Q: What surface of the target does the binder cover?

A: The target is an acylphosphatase from Betaproteobacteria, and the binder, a nanobody, covers two helices, nearby loops and part of a strand. All structures and effects on binding here come from prediction, not laboratory measurement.

Q: These are the sequences, each numbered sequentially rather than by an antibody scheme.

Target: MATSERVCRHLSIHGRVQGVWYRESMRQFAESRAITGWVRNRMDGSVEAMVQGAPEAVEAIIRWAHRGPEAAQVDRVDVSAGDGDFPTFEKRTTG

Starting binder: QVQLVETGGGSVQAGDSLTLSCAASERISSIFTMGWYRQVPGKEREPVAALFIRTGSRNYADSVEGRFTISRDNAKNTMYLRMSSLKPEDTAVYYCAALVEESDDFFYAYWGQGTQVTVSS

Predicted structure:
Amino acid sequence: MATSERVCRHLSIHGRVQGVWYRESMRQFAESRAITGWVRNRMDGSVEAMVQGAPEAVEAIIRWAHRGPEAAQVDRVDVSAGDGDFPTFEKRTTG
Amino acid sequence: QVQLVETGGGSVQAGDSLTLSCAASERISSIFTMGWYRQVPGKEREPVAALFIRTGSRNYADSVEGRFTISRDNAKNTMYLRMSSLKPEDTAVYYCAALVEESDDFFYAYWGQGTQVTVSS
Repeated sequence: MATSERVCRHLSIHGRVQGVWYRESMRQFAESRAITGWVRNRMDGSVEAMVQGAPEAVEAIIRWAHRGPEAAQVDRVDVSAGDGDFPTFEKRTTG
Repeated sequence: QVQLVETGGGSVQAGDSLTLSCAASERISSIFTMGWYRQVPGKEREPVAALFIRTGSRNYADSVEGRFTISRDNAKNTMYLRMSSLKPEDTAVYYCAALVEESDDFFYAYWGQGTQVTVSS
């Protein structure tokens, strides 16, 4: 059995994903699954996130991210390896 | 299959109050969010208010902050939008919606049919 049970993934989320409360919805999902990291709006209209937690929880938030909140139209979620150690899940300012 | 039914729409004067209700046809055990959205013909549907079930957080569009209040009656499986100090620009079809996590880790949005709110100056 592996001693590490946490993974970290970077998400780049494209579509009609700003102005639909994507960040707050992700934060609520993250809190419900003990996921840490951050989420922010990007200047190009996309949403960027870092998600860290148990492998199953990270898989679940990625699956949720492909749907997003009710009014979102998510076209693509680019997933890559993440980096960092995050004590909480925060909404960050636009960058 | 869940059905959402909005009631409470109508025509009112600027400055009046109106309360919308959204009743679900059956108990939903895996609701992630419930919310209100509105649409003016020819424009995109926009978020108005949301209730995030697991955290209890409420969010409002800037244009309605301080005037609208979202709430839920768990016993009646009903969500409400109390709208006060209504303005002509609040005129729209109002939709309730729920984001539900299905048993296979799919997330579906369920939408009501919409109810018209018309605010005359």

Each candidate makes one swap in the parent, the best design so far. How does D105N, in CDR3, affect the favourability of binding?

A: Predicted favourability goes up, making this the parent. Binder Asp105 forms a salt bridge with target Arg63, while neutral Asn only rests against it. The binder's Phe107 now also reaches Arg63, and its Ser57 hydrogen-bonds to target Gln28, which may outweigh the lost charge pair.

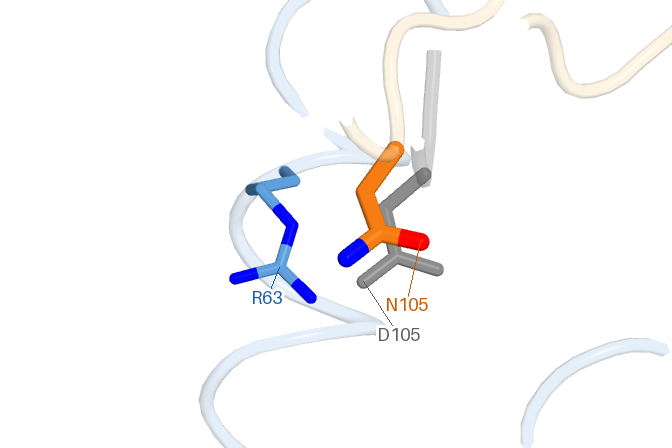
The D105N swap beside Arg63, with the old side chain gray, the new one orange and target residues blue. Throughout, dashed lines are the polar contacts of just the one model drawn; the text goes by what most predictions agree on, which may be fewer bonds.

Q: If I introduce F107L, does binding go down?

A: Yes, predicted binding drops sharply. In CDR3, Phe107 lies against target Phe29, Arg63, Trp64 and Arg67. Leu gives no reliable complex, suggesting that a smaller hydrophobic group cannot replace the flat ring.

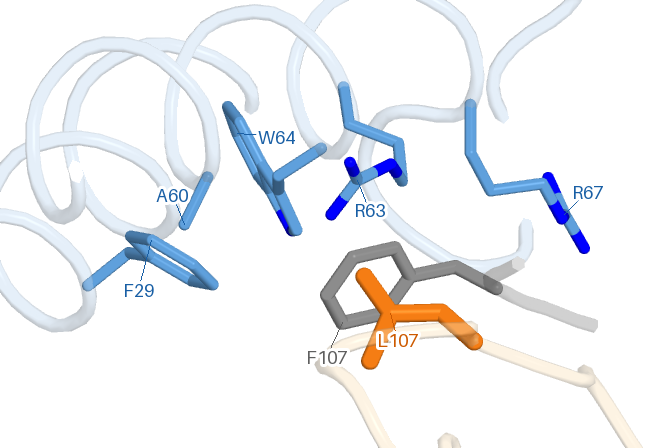
F107L among target Phe29, Arg63, Trp64 and Arg67.

Q: How does binding shift, if at all, with F107Q?

A: It is predicted to shift far downward, again without a dependable pose. A polar amide probably suits those aromatic neighbours poorly, so Phe107 stays.

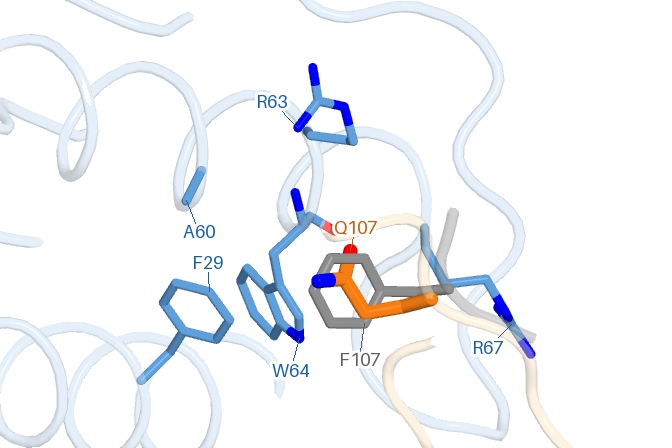
F107Q among target Phe29, Arg63, Trp64 and Arg67.

Q: Would L99Q tighten or loosen the grip?

A: Loosen it, in the model. Leu99, in CDR3, sits against target Glu70. Gln keeps that contact and adds hydrogen bonds to target Trp64 and the Gly68 backbone, but these may not repay the cost of pulling an amide out of water.

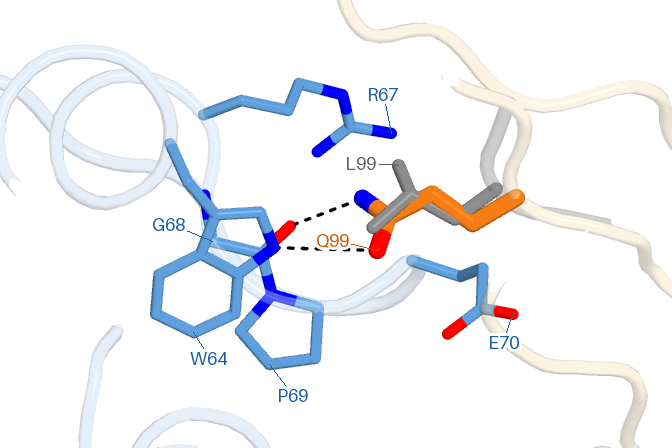
L99Q near target Trp64, Gly68 and Glu70.

Q: How does S57F, in CDR2, affect favourability?

A: Computed favourability rises, and this becomes the parent. Phe trades Ser57's hydrogen bond to target Gln28 for packing against both Gln28 and Glu24, plausibly covering their nonpolar stems. Binder Asn105 also meets target Ala60.

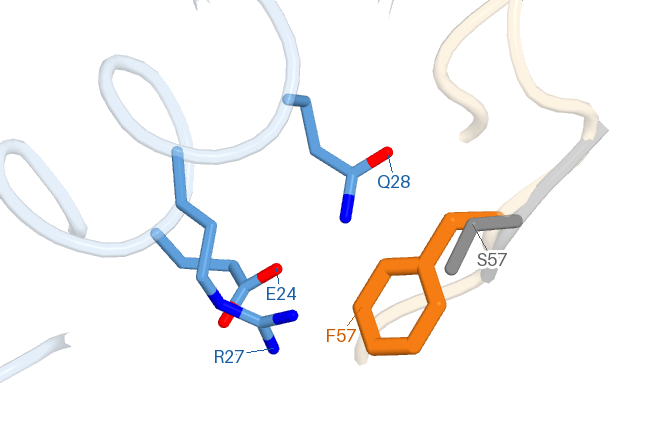
S57F beside target Glu24 and Gln28.

Q: Does binding fall with R54S?

A: No, it is predicted to rise, and the swap is kept. Arg54, in CDR2, leans on target Ser32 near the positive Arg33. Ser only grazes Ser32, but may relieve charge repulsion. Elsewhere, binder Glu44 loses its packing against target Arg16.

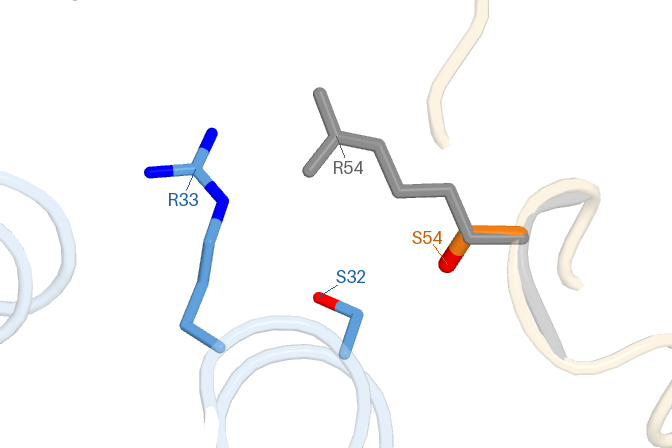
R54S beside target Ser32 and Arg33.

Q: Which way does binding shift with L99D?

A: Far downward, by prediction. Leu99 packs against target Glu70 and hydrogen-bonds to it through the backbone. Asp instead forms a salt bridge with target Arg67 but puts negative charge beside Glu70, a likely source of repulsion. The binder's Phe32, Thr33 and Asn105 also lose contacts.

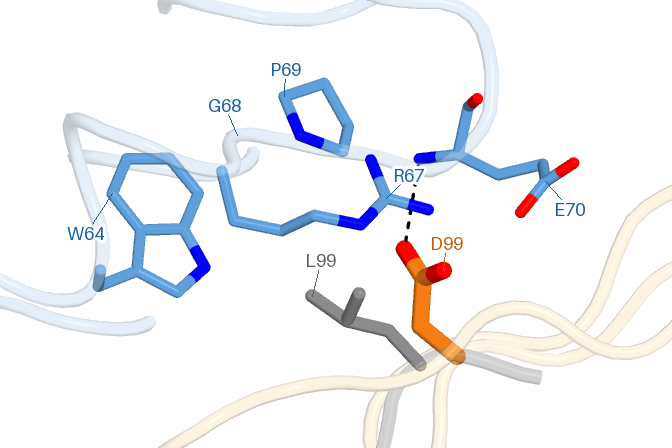
L99D near target Arg67 and Glu70.

Q: Does F57W tighten or loosen the hold?

A: The modelled hold loosens. Trp still lies on target Gln28, but replaces Phe's packing against Glu24 with a hydrogen bond. The larger ring may fit this helix less well.

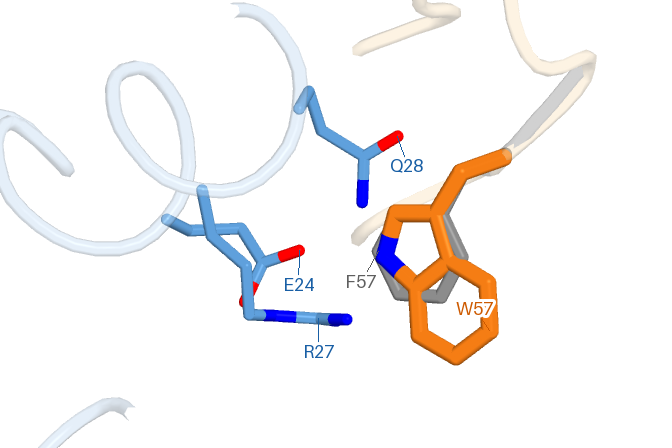
F57W beside target Glu24 and Gln28.

Q: What does F57T do to favourability?

A: Predicted favourability goes down. Thr touches and hydrogen-bonds to target Gln28 but gives up Glu24, which binder Phe52 now contacts. Like the original Ser, it seems too small to match Phe's coverage.

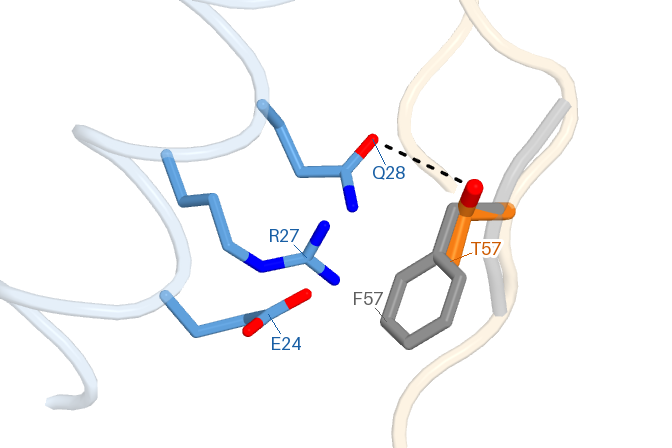
F57T beside target Glu24 and Gln28.

Q: If I introduce T33S, in CDR1, does binding drop?

A: No, computed binding improves, giving a new parent. Thr33 only packs against target Glu70 in the outgoing parent, whereas Ser hydrogen-bonds to it, perhaps because the hydroxyl turns more freely without the methyl. Binder Asn105 also exchanges its contact with target Ala60 for a backbone hydrogen bond to Arg63.

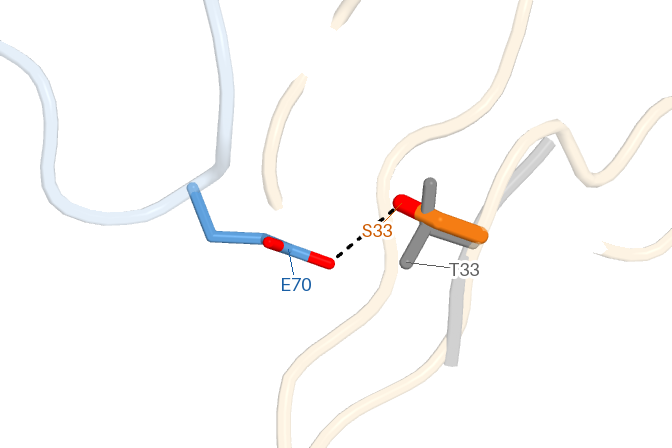
T33S beside target Glu70.

Q: Does binding shift with L99I?

A: Predicted binding barely shifts, so Leu stays. Ile keeps the contact with target Glu70 and adds Arg67 and Pro69, while binder Ala109 moves from Glu70 to Arg67. Either branched hydrophobic side chain appears to serve.

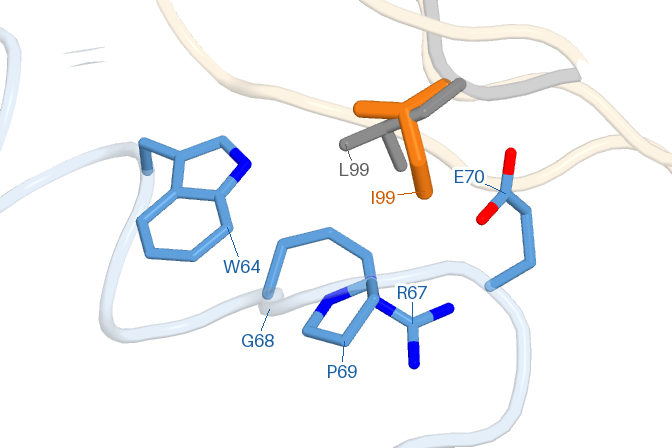
L99I near target Arg67, Pro69 and Glu70.

Q: Would F52D tighten or loosen the grip?

A: Loosen it greatly, the model says. Phe52, in CDR2, covers target Ser25 and Gln28, and with Asp no trustworthy pose emerges. A short, charged side chain presumably cannot supply that packing.

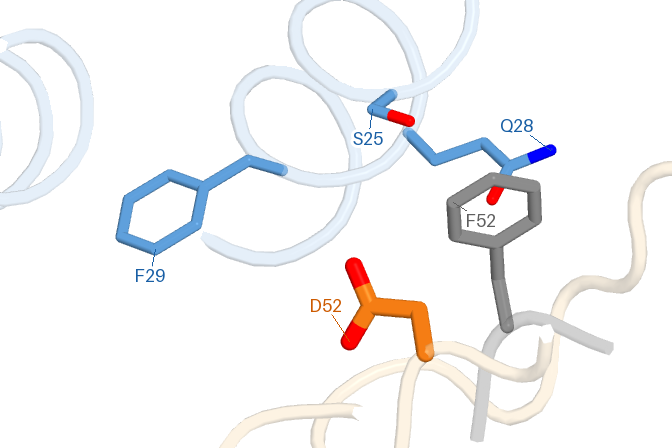
F52D near target Ser25 and Gln28.

Q: How is favourability affected by F52Y?

A: It is essentially unaffected in the prediction, and Phe stays. Tyr preserves both contacts and adds a hydrogen bond to target Ser25, suggesting that the ring matters more than the hydroxyl.

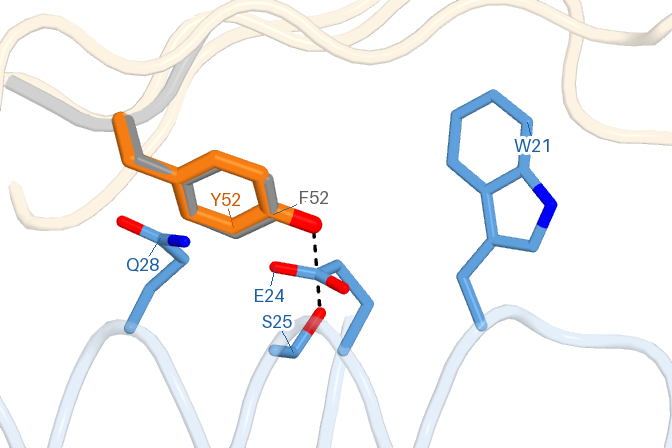
F52Y near target Ser25 and Gln28.

Q: If I introduce S54R, does binding go down?

A: No, predicted binding holds about steady, so Ser remains. Arg restores fuller contact with target Ser32, this time without a close approach to Arg33, and binder Phe32 gains target Ser25. The earlier benefit of Ser may therefore depend on context, as this parent also carries T33S.

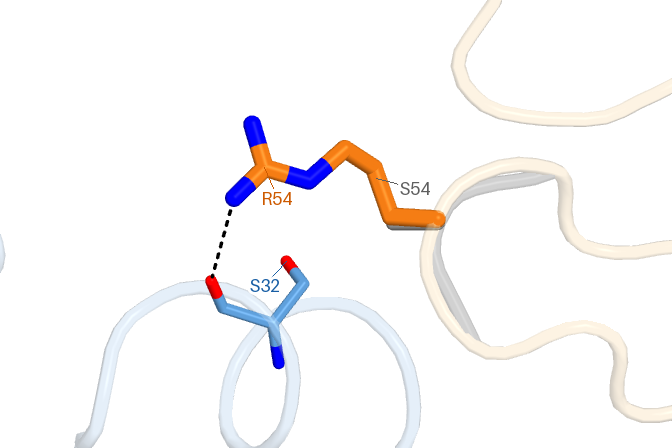
S54R beside target Ser32.

Q: How does binding shift with T55F?

A: Steeply downward, as modelled. Thr55, in CDR2, hydrogen-bonds to target Gln28. Phe cannot, and rests on target Ser32 instead, while binder Asn105 loses its backbone bond to Arg63. The small hydroxyl-bearing side chain seems to suit this spot better.

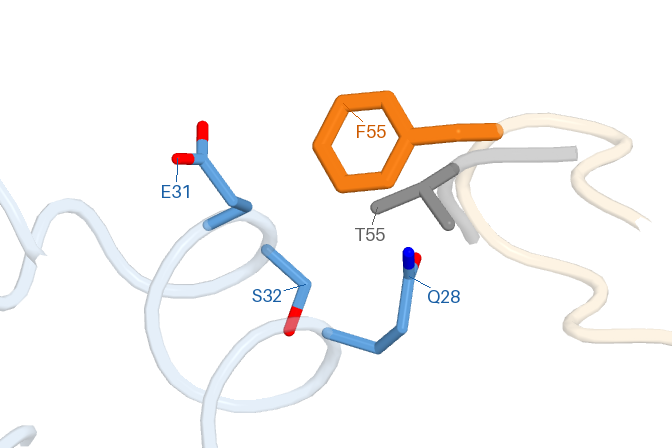
T55F near target Gln28 and Ser32.

Q: Would L99R tighten or loosen the hold?

A: It is expected to loosen it greatly. Arg keeps Leu's packing on target Glu70 and hydrogen-bonds to that residue and to the Gly68 and Pro69 backbones, yet forms no salt bridge. Binder Asn105 loses its bond to target Arg63, and Trp111 its contact with Ala71. Burying a long, charged side chain here is probably costly.

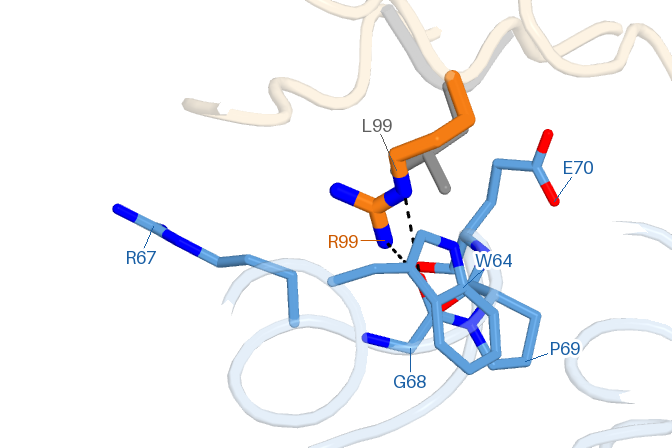
L99R near target Gly68, Pro69 and Glu70.

Q: Which design comes out best overall?

A: The one carrying D105N, S57F, R54S and T33S. It is predicted to bind far better than the start, with a confidently modelled interface.

Final binder: QVQLVETGGGSVQAGDSLTLSCAASERISSIFSMGWYRQVPGKEREPVAALFISTGFRNYADSVEGRFTISRDNAKNTMYLRMSSLKPEDTAVYYCAALVEESDNFFYAYWGQGTQVTVSS

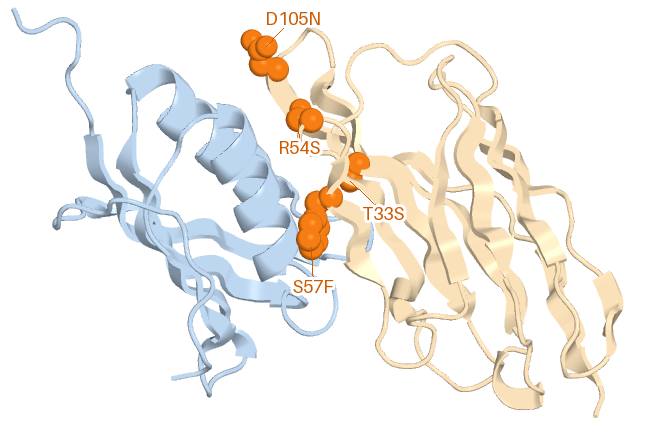
The final complex, with the target pale blue, the binder pale orange and side chains that differ from the start as orange spheres.

Q: What does this target want from a binder?

A: The predictions favour aromatic rings against its helices: Phe107 on target Phe29, Arg63, Trp64 and Arg67, Phe or Tyr at binder position 52 on Ser25 and Gln28, and Phe57 on Glu24 and Gln28.

Around target Glu70, they favour a hydrogen bond from Ser33 and hydrophobic Leu or Ile at 99. Thr55 suits target Gln28, neutral Asn105 beats Asp beside Arg63, and the preference for Ser54 is less certain. The binder's Tyr37 and Trp111 on Glu70, Pro47, Ala50 and Asn59 on Trp21, and salt bridges from Glu44 to Arg16 and Glu101 to Arg33 persist, though no candidate tests them.

The predictions argue against losing the rings at 52 and 107, a bulky ring at 55, polar or charged side chains at 99, and trading Phe57's packing for a hydrogen bond.